The target is an ArsR family transcriptional regulator from a Candidatus Aminicenantes bacterium.

Target sequence: MSFDDSIKELEKTYETGLYRADRIRKTLSENPRLRKTFAQLLILSCARFGEIHQKVFVSRKTCYSHLYQLMELGLAKQIAVMDLWNKKNLDKEQIIVLRKFKDWTSKMADKQVNYFAAQTHYFLLTELGKNPEIVDWVVKLEKEYKNS

Starting nanobody, numbered sequentially along the chain: QVQLQESGGGLVQAGGSLRLSCAASGRTYFVDIYGWFRQAPGKEREFVATINLYEGTTYYTDSVKGRFTISRDNAKNTVYLQMNSLKPDDTAVYYCAALDDEIDNFYNSRGNIYWGQGTQVTVSS

The two are predicted to dock like this:
């Protein structure tokens, strides 16, 4: 990689990061219920929808909307269990997802539950969503919200 | 506790159409994933179609793609299976199922799949 190519990559990353950070700050500042969903996903680290929803006090529709907003901000992602089913090479996150799905379903008597894998997604924070600066800033906002 | 009641089965000629209904009652607030399964005589119960009522996503087994459509009634807790271009191989008892995604091994040691009683579909040649 040439020196010029490295500079272009740094400039691209800086501008994209700055824009995203400003948008994240604005969106999370304006929506305390969205922040709660973000915090629950941070605590759970890797969870299917039902696990997240039972920790927040919003409708299922709103909880889905929150998770998709976090994905649009680049803070969260989803991994569909169906995409992993017969995949030969799994990365660390995919192994965790598949293990969690198999553990959850192992206690079910009817193995046809595996066909519900098409509707089962696991939500995780991205590297950006786990960024200590964003996490610390959210914690600060939660302290200010509770004190207001 | 979710209760599921299928209806709409019957006898139909090959190439015909039939619409199955699944009425859901009870604690449906926690259930947004529904499916249709079928069991032909002497065979294992097999997956047909599934829907997520809030995401709107659908998935079908290959043998029914383009012929069957799973959908919901927005005003009622009812899920449908529209079956077109029916073949004798589609003959089976059709079961509605619902998955309670919020039941967790930590708080409840069972995942819950709720099953209906089934409705017979017979496709004659």
């Amino acid at each position: 990689m040439s020196f010029d190519d490295s500079i272009k990559e740094l400039e691209k990353t800086y501008e994209t990061g700055l824009y995203r950070a400003d948008r994240i700050r604005k969106t999370l500042s304006e929506n305390p219920r969205l922040r709660k969903t973000f915090a629950q996903l941070l605590i759970l680290s890797c969870a299917r929808f039902g696990e997240i929803h039972q920790k927040v006090f919003v409708s299922r529709k709103t909880c889905y909307s929150h998770l998709y907003q976090l994905m649009e901000l680049g803070l969260a992602k989803q991994i569909a269990v169906m995409d992993l089913w017969n995949k030969k090479n799994l990365d660390k996150e995919q192994i965790i997802v598949l293990r969690k799905f198999k553990d959850w379903t192992s206690k079910m008597a009817d193995k046809q539950v595996n066909y519900f894998a098409a509707q089962t997604h696991y939500f995780l924070l991205t590297e950006l969503g786990k960024n200590p600066e964003i996490v610390d800033w959210v914690v600060k906002l939660e302290k200010e919200y509770k004190n207001s | 506790q979710v209760q599921l009641q299928e209806s709409g089965g019957g006898l139909v000629q090959a190439g015909g159409s039939l619409r199955l209904s699944c009425a859901a009652s009870g604690r449906t607030y926690f259930v947004d994933i529904y499916g249709w399964f079928r069991q032909a005589p002497g065979k294992e119960r097999e997956f047909v179609a599934t829907i997520n009522l809030y995401e709107g996503t659908t998935y079908y087994t290959d043998s029914v793609k383009g012929r069957f459509t799973i959908s919901r009634d927005n005003a009622k807790n009812t899920v449908y299976l529209q079956m077109n271009s029916l073949k004798p191989d589609d003959t089976a008892v059709y079961y509605c199922a619902a998955l309670d995604d919020e039941i967790d091994n930590f708080y409840n040691s069972r995942g819950n799949i709720y099953w209906g009683q089934g409705t017979q579909v017979t496709v004659s040649s």

All structures and binding outcomes here are computed predictions, and none has been measured in an experiment.

Q: The binder's Asp32, in CDR1, forms a salt bridge with target Arg60 and a hydrogen bond with target Tyr64. Does D32K improve binding?

A: No, the mutant is predicted to bind worse, and it finds no reliable placement on the target. Lysine probably turns the attraction to Arg60 into repulsion. The starting design remains the parent, the best design so far, from which each mutant is made and against which it is judged.

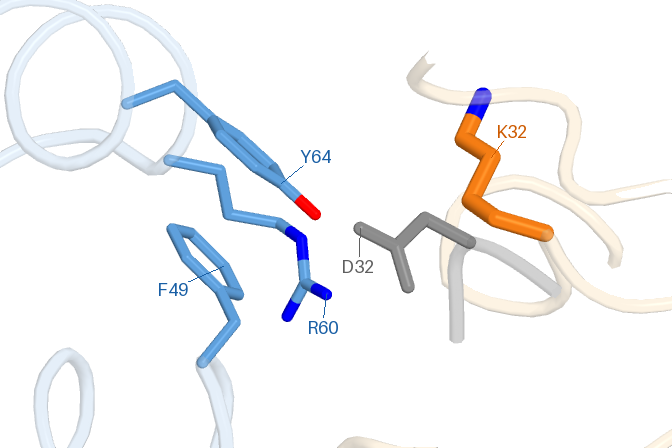
D32K near target Phe49, Arg60 and Tyr64, with the old side chain gray, the new one orange and target residues blue. Throughout, dashed lines are the polar contacts of just the one model drawn; a bond that most other predictions lack is treated as absent in the text.

Q: Ile51, in the binder's CDR2, only grazes target Gln119. Could I51Y boost affinity?

A: No, predicted affinity falls. The tyrosine makes no lasting contact, and although CDR1 gains contacts with target Arg60, binder Asn52 and Thr57 lose their hydrogen bonds to target Tyr64 and Gln119. The bulky ring may disturb CDR2.

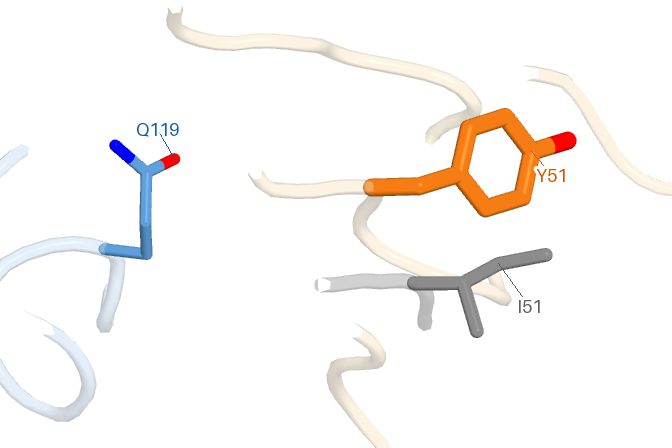
I51Y beside target Gln119.

Q: Binder Ile113, in CDR3, rests against the target's Val113 and Phe116. Does I113Y make this a weaker binder?

A: Yes, it is modelled as weaker. The tyrosine leaves those residues to lie against target Asp110 and hydrogen-bond to its backbone. That seems poor compensation for the lost hydrophobic packing.

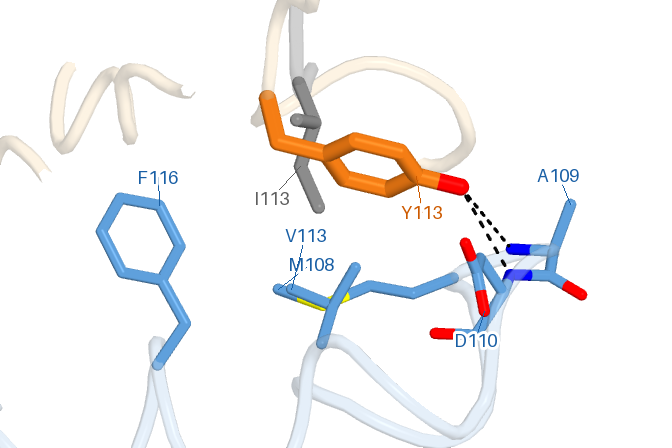
I113Y with target Asp110, Val113 and Phe116.

Q: Asp101, in the binder's CDR3, hydrogen-bonds through its own backbone to target Arg48, and also bonds to the backbone of target Gly50. Is D101N harmful or helpful?

A: Harmful, by prediction, and no dependable binding arrangement emerges. Asparagine has nearly the same shape but is neutral, which suggests that negative charge matters in this arginine-rich region.

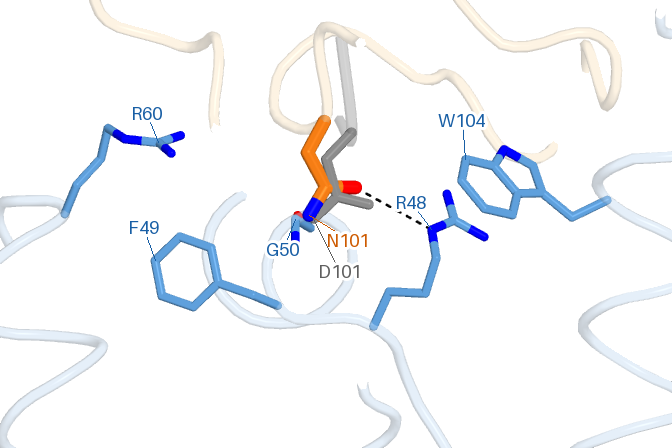
D101N among target Arg48, Gly50, Arg60 and Trp104.

Q: Binder Tyr29, in CDR1, brushes target His53, Val58, Ser59 and Arg60. Would you expect Y29E to destabilise the complex?

A: Yes, the modelled complex is less stable. Glutamate only skims Arg60, forming no salt bridge, and CDR2 loses hydrogen bonds to target Tyr64 and Gln119. Being near an arginine is apparently not enough for an acid to help.

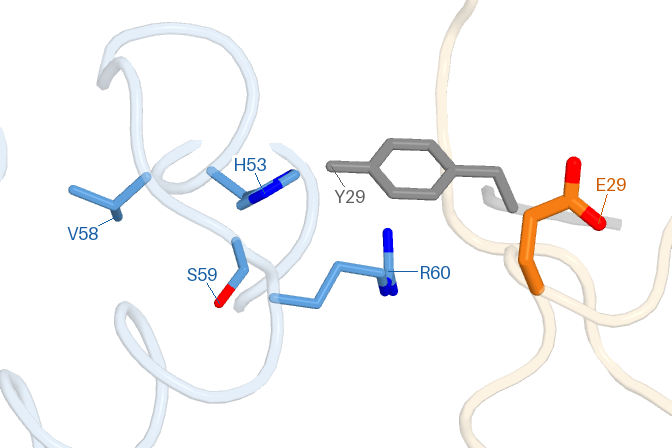
Y29E near target His53, Val58, Ser59 and Arg60.

Q: The binder's Thr50, in CDR2, packs against target Gln119. Does T50I weaken binding?

A: Yes, the prediction is weaker binding, with the binder's position left uncertain. Isoleucine is larger and lacks the hydroxyl, so it may crowd this spot or suit the polar glutamine less well.

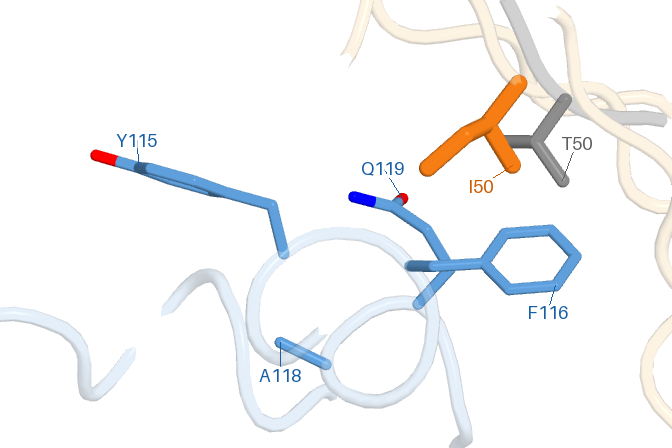
T50I with target Tyr115, Phe116 and Gln119.

Q: Ile103, in the binder's CDR3, lightly touches target Arg48 and Trp104. Does I103P improve binding?

A: No, predicted binding stays about the same. Proline settles against target Gly50, Glu51 and Gln54, and CDR1 gains contacts with Arg60, but CDR2 loses hydrogen bonds. Gains and losses may cancel, and the parent keeps Ile103.

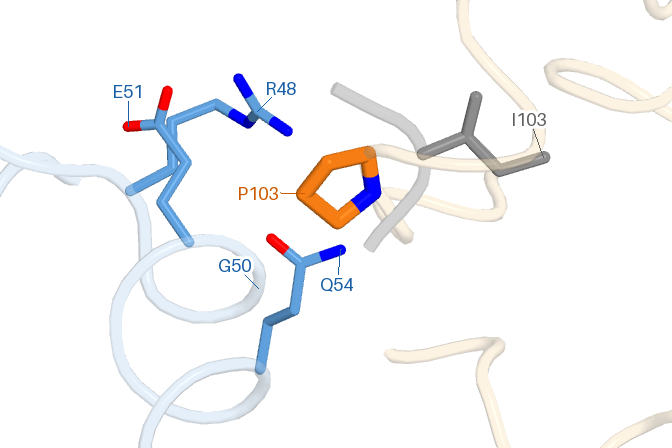
I103P with target Arg48, Gly50, Glu51 and Gln54.

Q: Binder Phe30, in CDR1, has only a glancing contact with target Arg60. Could F30I boost affinity?

A: Yes, predicted affinity rises, and this mutant becomes the parent. Isoleucine touches Arg60 just as lightly, so any benefit is probably indirect. Binder Ile33 now packs against target Thr120 and binder Glu55 reaches target His121, perhaps because the smaller side chain lets the loops resettle. The hydrogen bond from binder Asn52 to target Tyr64 disappears here too, so it seems dispensable.

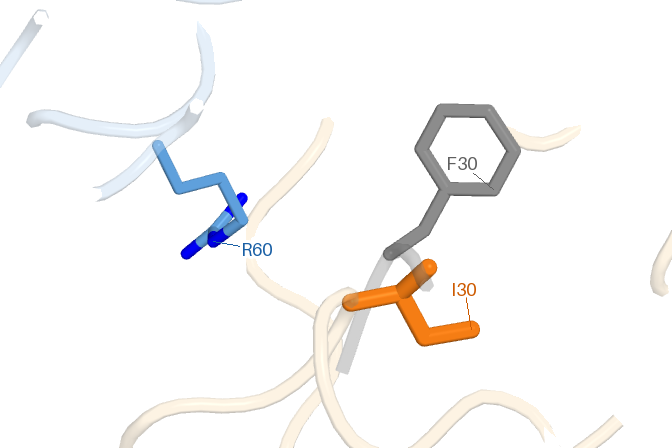
F30I beside target Arg60.

Q: Glu102, in the binder's CDR3, makes a salt bridge with target Arg60, hydrogen-bonds to His53 and packs against Gly50 and Gln54. Does E102Y make this a weaker binder?

A: Yes, it is predicted to be weaker. Tyrosine still lies against Gly50 and hydrogen-bonds to His53 and Arg60, but the salt bridge and the Gln54 packing are gone. A neutral hydrogen bond probably cannot replace the charge pairing.

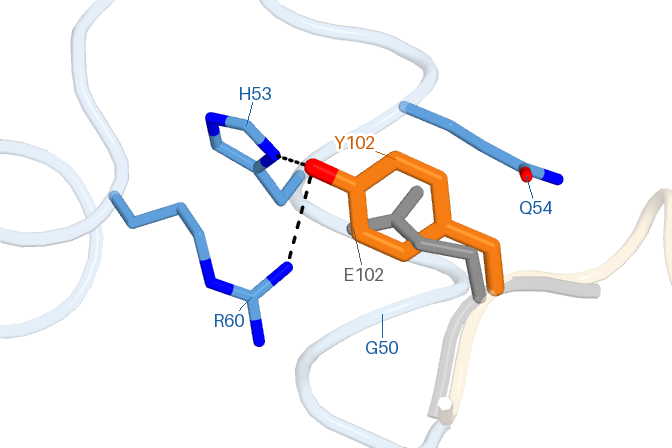
E102Y with target Gly50, His53, Gln54 and Arg60.

Q: Binder Asn105, in CDR3, has no consistent contact with the target. Is N105T harmful or helpful?

A: Neither, according to the prediction. Threonine merely grazes target Lys107, so this swap of small polar residues probably has little to act on. It is not kept.

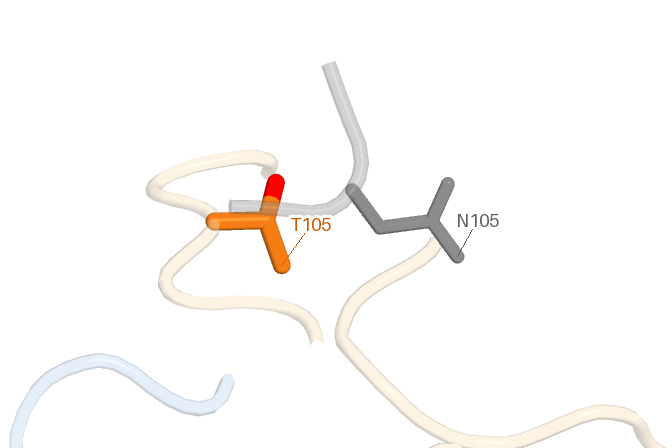
N105T, with the old binder laid onto the new pose and no target residue close enough to draw.

Q: Binder Glu55, in CDR2, packs against and hydrogen-bonds to target Tyr68 and His121. Would you expect E55I to destabilise the complex?

A: No, the complex is predicted to be more stable. Isoleucine gives up the hydrogen bonds and packs against target Tyr64 and His121, whose rings may prefer a nonpolar neighbour to a charge. In CDR3, Asp101 gains a hydrogen bond to target Thr120, and Asp104 gains a salt bridge with target Arg48, though it also nears the like-charged Glu51. The parent now carries F30I and E55I.

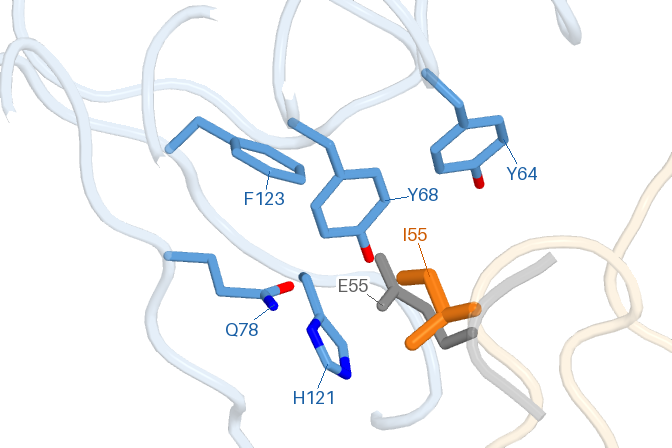
E55I with target Tyr64, Tyr68 and His121.

Q: The binder's Tyr59, in CDR2, now leans on target Met82. Does Y59H weaken binding?

A: No, predicted binding looks unaffected. Histidine keeps the Met82 contact, so either ring seems to serve. The parent retains tyrosine.

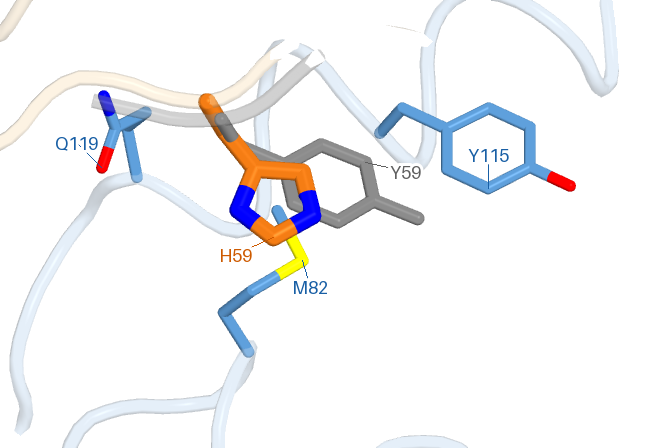
Y59H near target Met82, Tyr115 and Gln119.

Q: In the current parent, Asp101 hydrogen-bonds to target Arg48, Gly50 and Thr120, forms a salt bridge with Arg60 and packs against Trp104. Does D101L improve binding?

A: No, the mutant is predicted to bind far worse. Of those contacts, only the bond from its backbone to Arg48 survives. Leucine offers neither charge nor side-chain hydrogen bonds, which this polar site appears to need.

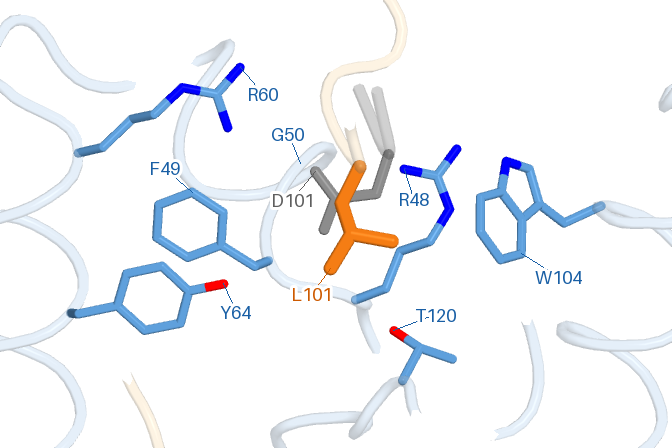
D101L among target Arg48, Gly50, Arg60, Trp104 and Thr120.

Q: Starting again from binder Asp101 and the same network around target Arg60, could D101W boost affinity?

A: No, predicted affinity drops sharply. Tryptophan hardly reaches Arg60, the binder shifts on the target, and binder Ile33 comes away from target Phe116 and Thr120. Bulk probably adds to the damage, but the shared feature of the asparagine, leucine and tryptophan mutants is the missing charge.

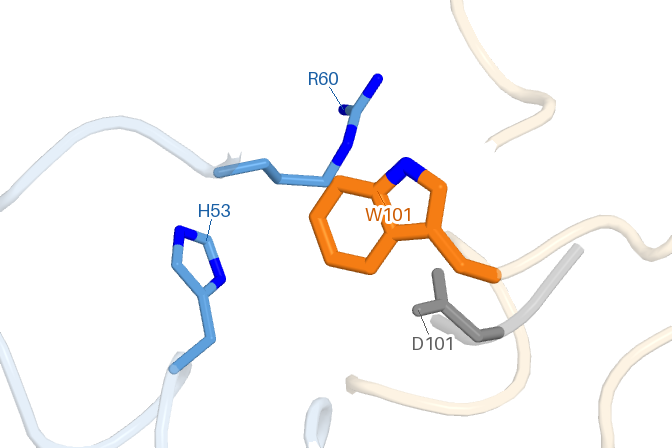
D101W near target His53 and Arg60, with the old binder laid onto the new pose.

Q: Binder Ile33, in CDR1, nestles against target Phe116, Gln119 and Thr120. Does I33H make this a weaker binder?

A: Yes, much weaker in the prediction. Histidine only brushes target Tyr64 and Gln119, the binder moves, and its framework residue Phe37 also loses hold of Phe116. A flat, polar ring likely fits badly where a branched hydrophobic side chain sat.

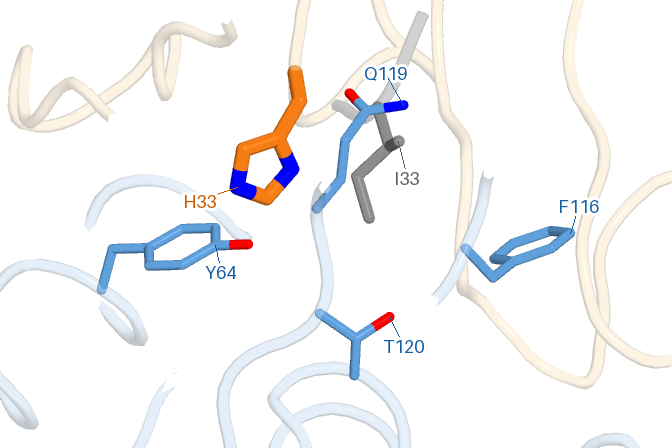
I33H with target Tyr64, Phe116, Gln119 and Thr120.

Q: Leu99, in the binder's CDR3, packs against target Phe116 and Ala117. Is L99F harmful or helpful?

A: Harmful, by prediction. Phenylalanine keeps these contacts and adds target Trp104, but binder Ile33 parts from target Thr120, and binder Phe47 and Asn52 lose hydrogen bonds to target Gln112 and Gln119. The larger ring may gain its extra contact by nudging the rest of the interface out of place.

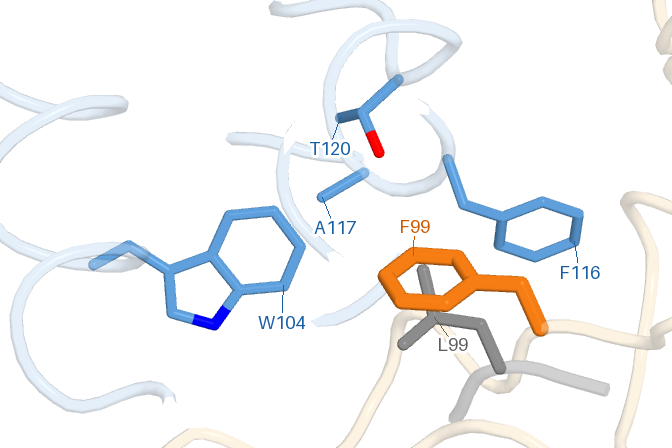
L99F with target Trp104, Phe116, Ala117 and Thr120.

Q: Binder Arg110, in CDR3, makes no lasting contact with the target. Would you expect R110G to destabilise the complex?

A: No, predicted stability improves, and the mutation is kept. Glycine does not engage the target either, and the only gain is binder Asn52 packing against target Gln119. The contacts do not explain the result, though a more flexible loop or the loss of a positive charge could contribute.

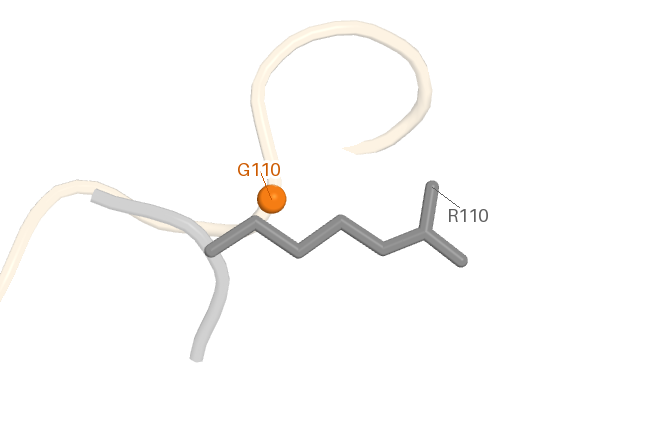
R110G, with no target residue close enough to draw.

The best design carries F30I, E55I and R110G. It is predicted to bind far better than the starting nanobody, with moderate confidence in the modelled interface.

Final sequence: QVQLQESGGGLVQAGGSLRLSCAASGRTYIVDIYGWFRQAPGKEREFVATINLYIGTTYYTDSVKGRFTISRDNAKNTVYLQMNSLKPDDTAVYYCAALDDEIDNFYNSGGNIYWGQGTQVTVSS

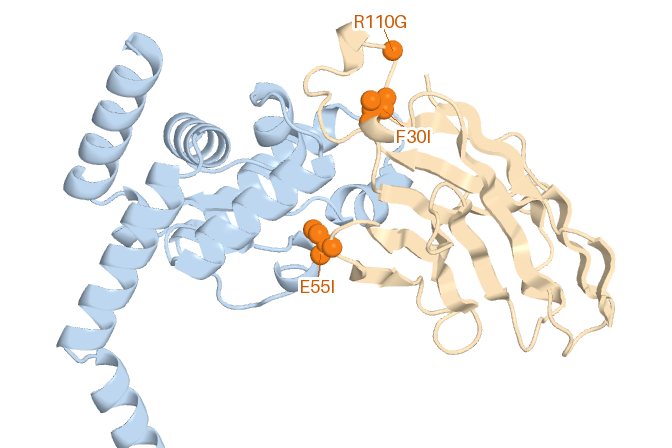
The final complex, with the target pale blue, the binder pale orange and the side chains that differ from the start as orange spheres.

For this target, the predictions favor acidic binder residues at positions 32, 101 and 102, all pairing with target Arg60. They also favor aliphatic side chains at Ile33, Leu99 and Ile113 around target Phe116, a small Thr50 against Gln119, and a nonpolar Ile55 against Tyr64 and His121. At the margins, Ile30 and Gly110 are preferred, probably for indirect reasons, while the swaps tried at 59, 103 and 105 make little difference.

The predictions argue against removing or reversing the charges that face Arg60, adding an acid at position 29, enlarging residues 50 or 51, and putting rings in place of the aliphatic residues around Phe116.